Rubrerythrin is a non-heme iron protein, and the target here is a version from Bacillota, possibly just one domain of it. The site is a helical face with both greasy and acidic patches, plus a neighboring loop.

Target sequence: MTQEEYAAILKLAIANEADAYEFYKGVSERAADTVIQKMFSQLAAEEQGHQKLLAGFLAGNCTSLHFHESADYKISETVDKPKLSLSMKPADAIALAMKNEEEAMNMYADFANASADPGQKKIFQELSAMEKNHKTKLEEYYVNIAYAEVW

The starting design is a 68-residue minibinder: DDDDNDDFVDFDEEEYEKLRRRFRLISRIMKELREIFLSSDNPDDEDSSSKRRRFIRSFLEEIDAARQ

This is the structural model for those sequences.
């Protein structure tokens, strides 16, 4: 992968985090339930932090990325991706979000596997881990909301 | 009134269209990038390299346009 291609993929990662931020913030501002408001507000804050981290990395202000490896519950893989709609249940908003994170996680893992350069490979592995962390957190929220209706 | 309706998140139409457009753009770009990098077995081939450069330039322009 050329340096130009690599830089473009990092810009894509920043754009993805920015879009996630806007969605989570939008849900937080419009949800009636204060628990849902807080969940999505925290997610929005995390995405904004990731935007700043990735932008600093791309600009050369930081020389490495490192994200903790999290467990993968593989719950998002069992759920169909809902469409974005004008009116959404919180569970559908979470499901949409975790499917988007799953897709990004898998894409970066594929890029890591396809990278010959060890430095680029490591960065894609870190981006995949970043998206896996988001996915896992959303899966936890999804279980809490979805299983509350079972009782 | 139905208690289930109190849980709904209601976007205004302008914000919905903006989010919808951006999500579709990112999803399409991710899918196309995966296809290009997973299907190309010869990175030294000029035709493949030229195709990747044109795609990269095009998607950067689309991302920049979508964020204005």
């Amino acid at each position: 992968m050329t340096q130009e291609e690599y830089a473009a993929i990092l810009k894509l990662a920043i754009a993805n985090e920015a879009d996630a931020y806007e969605f989570y913030k939008g849900v937080s501002e419009r949800a009636a339930d204060t628990v849902i408001q807080k969940m999505f507000s925290q997610l929005a804050a995390e995405e904004q932090g990731h935007q700043k981290l990735l932008a600093g990395f791309l600009a050369g202000n930081c020389t490495s990325l490192h994200f903790h490896e999290s467990a993968d519950y593989k719950i998002s893989e069992t759920v169909d991706k809902p469409k974005l709609s004008l009116s959404m249940k919180p569970a559908d908003a979470i499901a949409l979000a975790m499917k988007n994170e799953e897709e990004a996680m898998n894409m970066y893992a594929d890029f890591a596997n396809a990278s010959a350069d060890p430095g680029q490979k490591k960065i894609f592995q870190e981006l995949s881990a970043m998206e896996k962390n988001h996915k896992t957190k959303l899966e936890e929220y999804y279980v809490n909301i979805a299983y509350a209706e079972v009782w | 009134d139905d208690d289930d309706n109190d849980d709904f998140v209601d976007f205004d139409e302008e914000e919905y269209e903006k989010l919808r457009r951006r999500f579709r753009l990112i999803s399409r770009i991710m899918k196309e990038l995966r296809e290009i990098f997973l299907s190309s077995d010869n990175p030294d081939d000029e035709d493949s390299s030229s195709k990747r450069r044109r795609f990269i330039r095009s998607f950067l322009e689309e991302i920049d346009a979508a964020r204005q």

Its N-terminal loop runs alongside target residues L86 to K89, and its two helices cover the face around target L12, F23 and M107. Every structure and effect below is computed by structure prediction, with no binding ever measured. Swaps are always in the binder, and each candidate is compared with the parent sequence, meaning the best design so far.

R52L gives a better predicted binder. In the second helix, the arginine forms a salt bridge with target E5, while leucine keeps only the side-chain contact. That bridge is apparently dispensable, and a helix-friendly aliphatic residue may suit the glutamate's carbon stem. R52L joins the parent sequence.

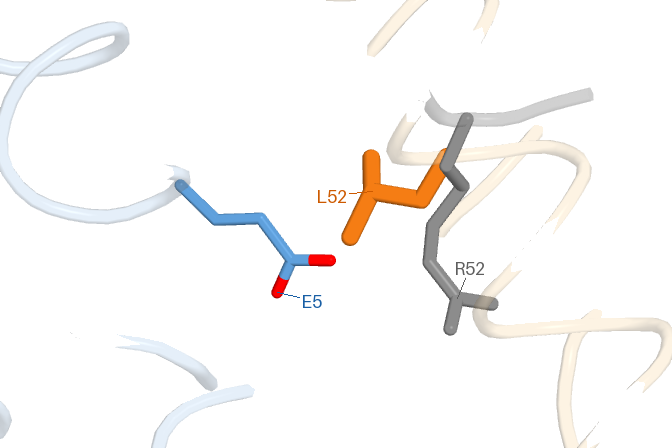
R52L beside target E5, with the old side chain gray, the new one orange and target residues blue. Only one of the repeated predictions is pictured each time, with dashes for its possible hydrogen bonds; the text goes by what most predictions agree on, which may be fewer bonds.

With D12Y/L19F/R67I, predicted affinity decreases sharply, and the model cannot place the binder reliably. In the parent sequence, D12 only grazes the target, L19 rests on target E22 and F23, and R67 touches target A15. Phenylalanine may crowd position 19, but the three swaps cannot be separated.

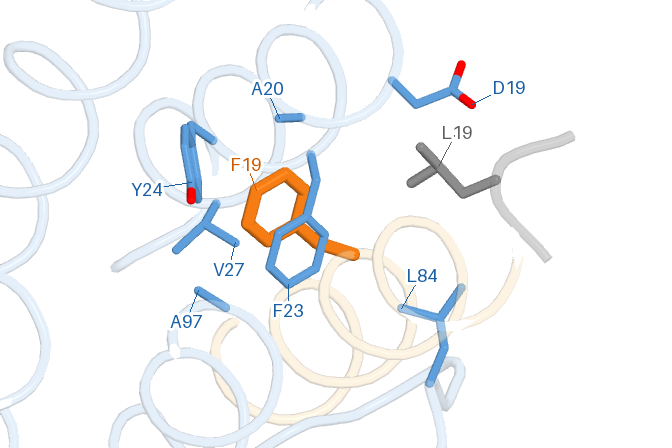
L19F, overlaid on the earlier pose, with target D19, F23, Y24, V27 and L84.

D6Y/M30W/F37W is a far poorer predicted binder, with no dependable docking. Binder D6 has no stable partner, but M30 lies against target M107, and F37 against target M1, F111 and A114. Two tryptophans may be more bulk than this face accepts.

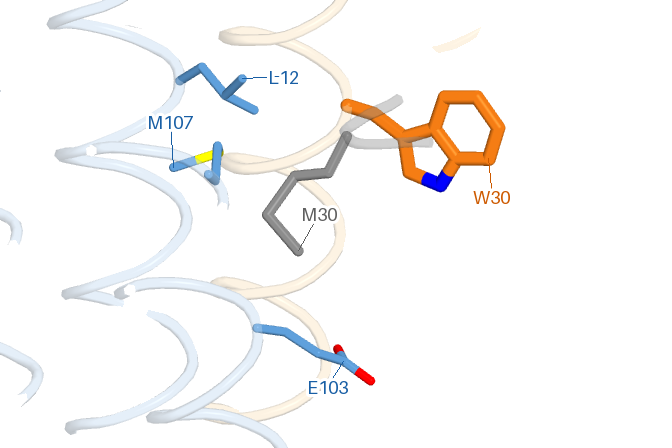
M30W, superposed on the earlier pose, near target L12, E103 and M107.

The predicted effect of Y16L/F59I/L60K is strongly negative, leaving the binding mode uncertain. Binder Y16 normally covers target L84 to L86, while F59 and L60 gather around target A8. Removing two rings and charging a hydrophobic position plausibly weakens both helices' hold.

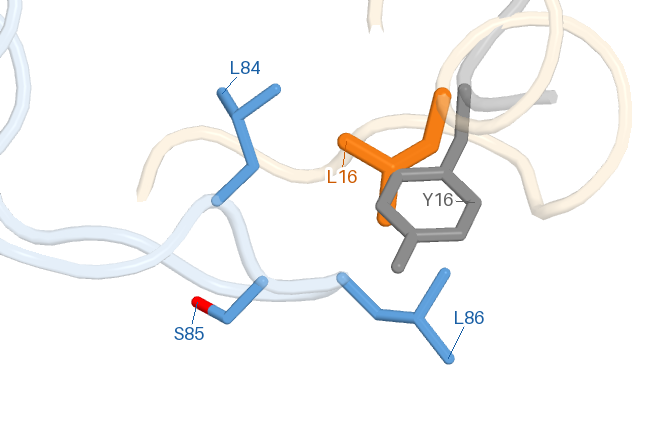
Y16L next to target L84, S85 and L86.

V9L/E13Y/F23L is predicted to bind much more weakly, and no trustworthy complex emerges. Binder E13 is peripheral, but V9 nestles against target V27, R30 and A31 and pairs its backbone with target M88. Binder F23 meets target D19 and F23. Either leucine could spoil a close fit.

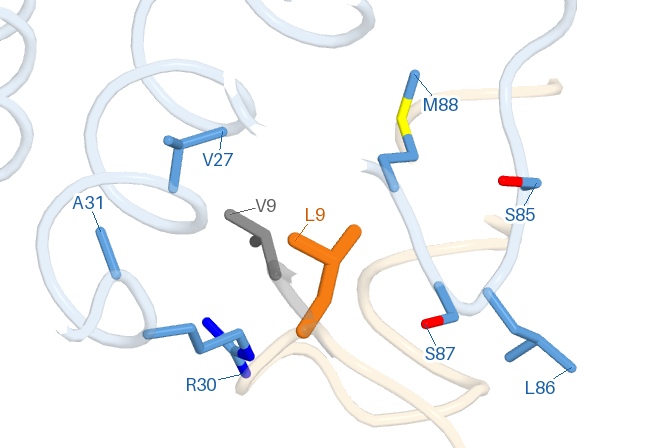
V9L, laid onto the earlier pose, among target V27, R30, A31 and M88.

For N5K/D12Y/R34E, predicted affinity falls steeply and the placement becomes unreliable. Binder N5 and D12 make little contact, whereas R34 forms a salt bridge with target D110. Turning that attraction into repulsion is the likeliest cause, though it is not tested alone.

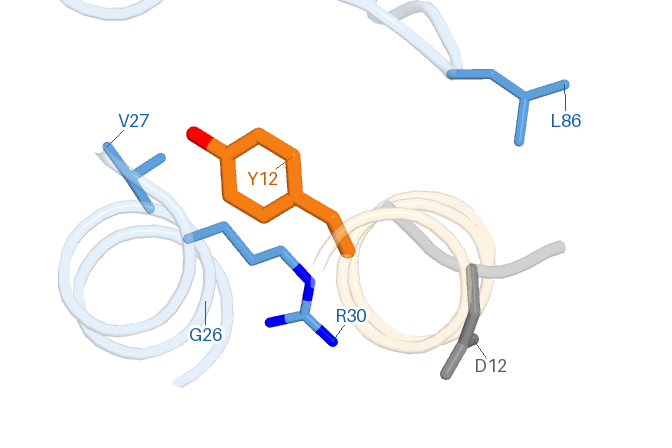
D12Y, overlaid on the earlier pose, near target G26, V27, R30 and L86.

N5K/L33Y is also a much poorer predicted binder, without a settled pose. Since binder N5 has no steady contact, suspicion falls on position 33, where leucine meets target F111 and a larger, hydroxyl-bearing ring may not fit.

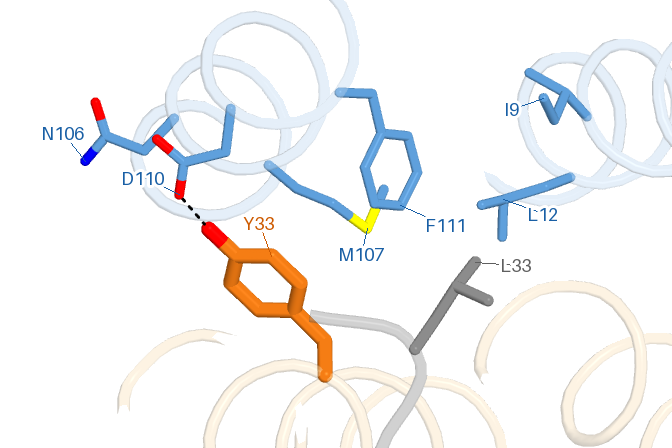
L33Y with target I9, L12, M107 and F111.

M30F leaves predicted affinity essentially unchanged. Methionine touches target M107, and phenylalanine also reaches target L12, N16 and Y108. There seems to be room for the ring, but wider contact brings no clear gain, so M30 stays.

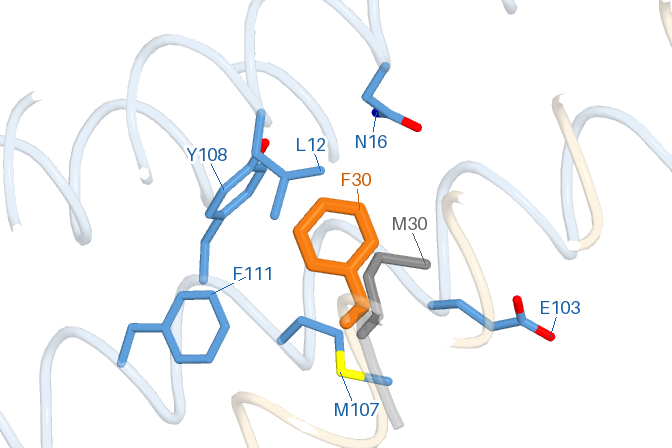
M30F among target L12, N16, M107 and Y108.

L19F/F23L has a large negative predicted effect, and the model finds no convincing arrangement. Both binder positions lean on target F23, a turn of helix apart. Trading their side chains preserves composition, so shape probably matters here beyond hydrophobicity.

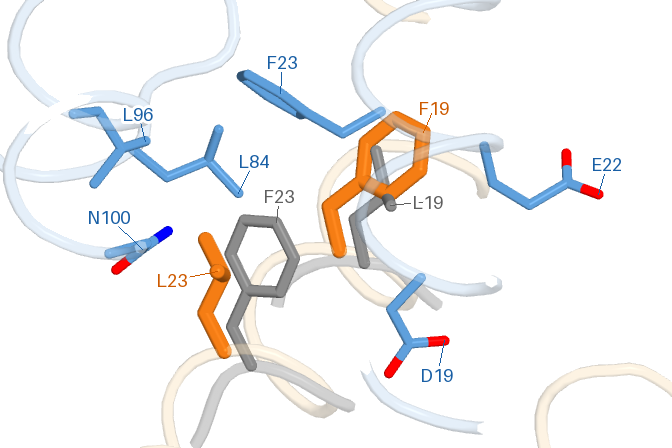
L19F and F23L near target D19, E22, F23 and L84.

F23M/R67Y is predicted to bind more tightly. Methionine keeps the contact with target D19 but gives up target F23, and binder L19 moves from target E22 toward D19 and L84. Tyrosine retains the arginine's contact with target A15 and adds a hydrogen bond to target D19. That bond or the repacking could explain the gain, and both swaps enter the parent sequence.

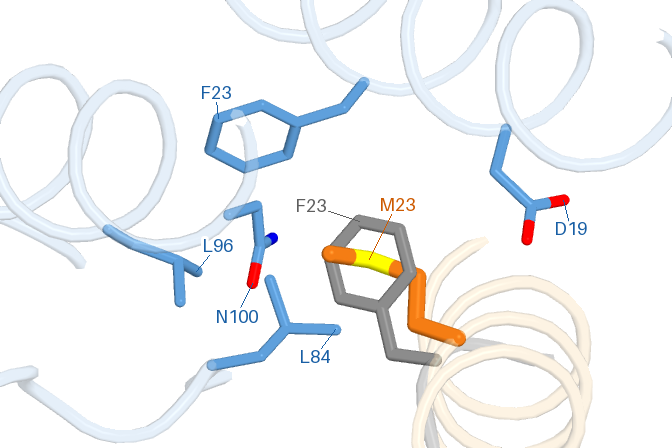
F23M with target D19, F23, L84 and N100.

Predicted affinity decreases with D10R/F11Y/I63L. Position 10 trades its hydrogen bond to target S87 for a backbone-mediated one with target R30. Tyrosine adds a bond to the backbone of target F23 but no longer rests against target L86, while position 63 still touches target L12. The new bonds may not repay the looser hold on the target loop.

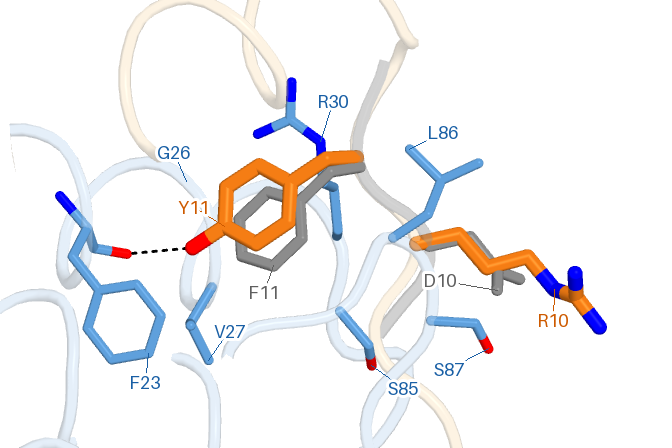
D10R and F11Y with target F23, G26, R30, L86 and S87.

I26K makes a far poorer predicted binder. Isoleucine sits against target L12 and N16. Lysine gains a hydrogen bond to target N16 and a salt bridge with target D19, but leaves L12, and binder L19 and M23 lose touch with D19. The likely lesson is that polar bonds cannot cover the cost of burying a charge and losing hydrophobic contact here.

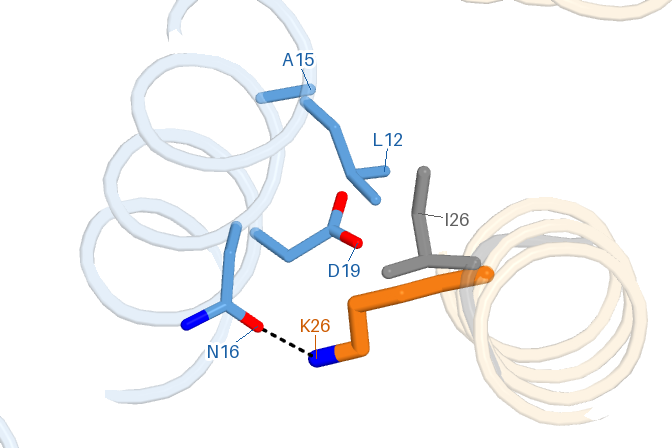
I26K beside target L12, A15, N16 and D19.

The predicted effect of L19W/I26V is negative. Tryptophan abandons target D19, F23 and L84 for E22 and G26, suggesting it is too large for leucine's spot. Valine keeps target L12 and N16 and adds A15, though binder I63 loses L12. Either swap could contribute.

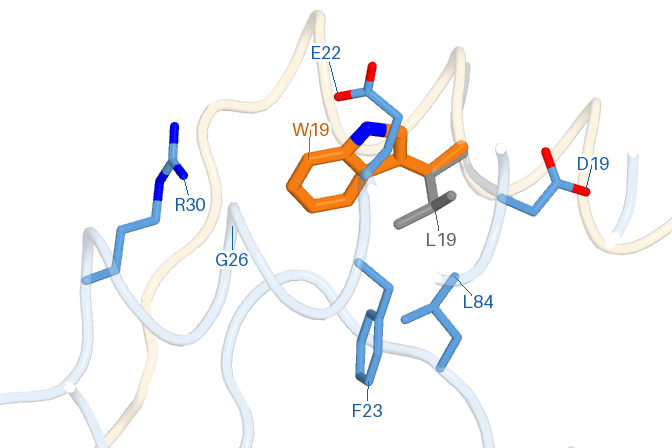
L19W with target D19, E22, F23, G26 and L84.

Y16R/R34L/L52F is predicted to bind far more weakly, with no credible docked structure. It removes the tyrosine that lines the target loop and hydrogen-bonds to the backbone of L84, breaks the bridge to target D110, and adds bulk beside target E5. Any of these could matter.

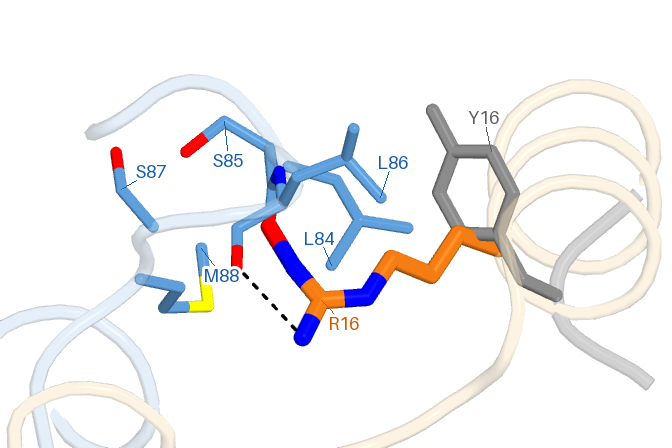
Y16R alongside target residues L84 to M88.

With D10T/D12A/E15R, predicted affinity drops heavily and the pose is unresolved. In the parent sequence, D10 hydrogen-bonds to target S87, D12 skims target R30, and E15 forms a salt bridge with R30 despite lying near target E29. Stripping these acids and adding an arginine may set up repulsion with R30.

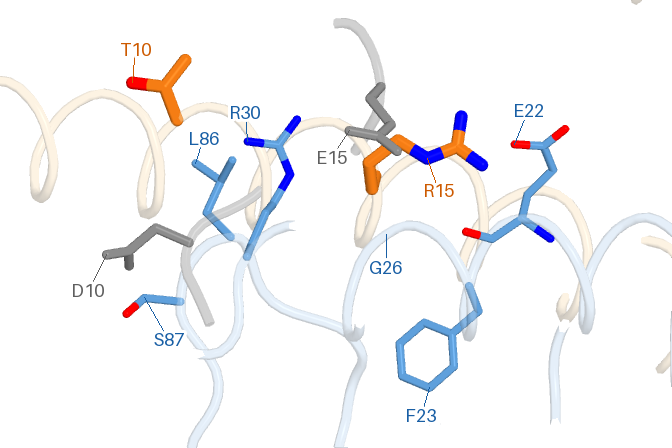
E15R and D10T, superposed on the earlier pose, with target E22, R30, L86 and S87.

E13D/R20K/L33E is a much poorer predicted binder that the model cannot dock with confidence. The first two swaps are conservative and at the fringe. L33E puts a carboxylate where leucine meets target I9 and F111, making it the natural suspect.

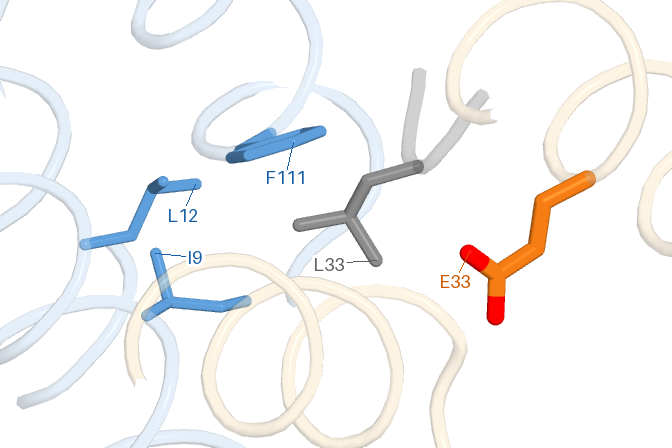
L33E, laid onto the earlier pose, facing target I9, L12 and F111.

Predicted affinity increases with D10T/F11L/I56V. Threonine preserves the hydrogen bond to target S87, and valine still touches target E5. Leucine keeps the backbone pairing with target L86 and the contacts with target F23 and G26, while its side chain shifts from L86 to V27. Binder V9 also gains target R30. A snugger loop is plausible, though no swap is isolated. All three are carried forward, and D10T alone seems unlikely to explain the earlier D10T/D12A/E15R result.

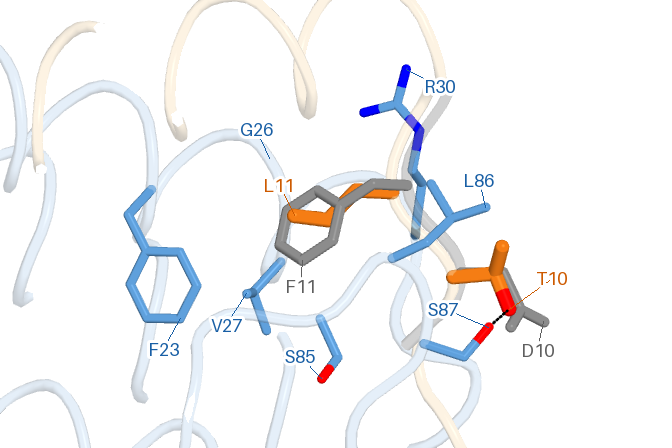
D10T and F11L with target F23, G26, V27, L86 and S87.

L52H is predicted to bind more weakly. Leucine lies against target E5, whereas histidine hardly reaches it, and the contacts of binder E15 with target R30 and binder L33 with target F111 disappear. This supports an aliphatic preference at 52, so leucine stays.

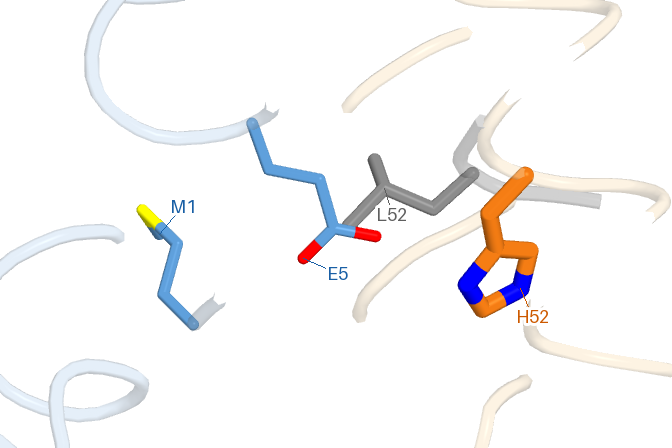
L52H near target M1 and E5.

The best design overall carries D10T/F11L/F23M/R52L/I56V/R67Y. It is a far better predicted binder than the start, with a confidently modelled interface.

Final sequence: DDDDNDDFVTLDEEEYEKLRRRMRLISRIMKELREIFLSSDNPDDEDSSSKLRRFVRSFLEEIDAAYQ

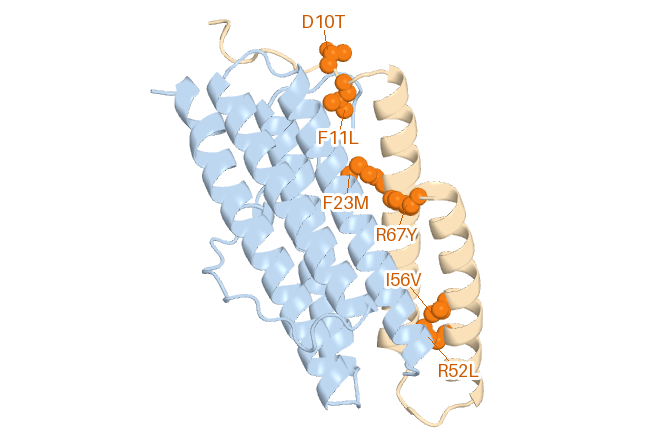
The final complex, with the target pale blue, the binder pale orange and the changed side chains as orange spheres.

Against this target, the predictions favor a binder loop that pairs its backbone with target L86 and M88, using compact hydrophobic residues at 9 and 11 and a small hydrogen-bonding one at 10. On the first helix, they favor keeping Y16 against the target loop, leucine at 19 and methionine at 23. Binder positions 26, 30, 33 and 37 suit nonpolar side chains facing target I9, L12, M107 and F111. The second helix does best with aliphatic residues at 52 and 56, nonpolar ones at 59, 60 and 63, and a tyrosine at 67 reaching target D19.

The charges worth keeping appear to be binder E15 opposite target R30 and binder R34 opposite target D110. Avoid lysine at 26 and histidine at 52. Large rings at 19, and polar residues at 33, also look unfavorable, although that evidence comes only from combined swaps. Throughout, close nonpolar fit is a better guide to predicted affinity than extra polar bonds.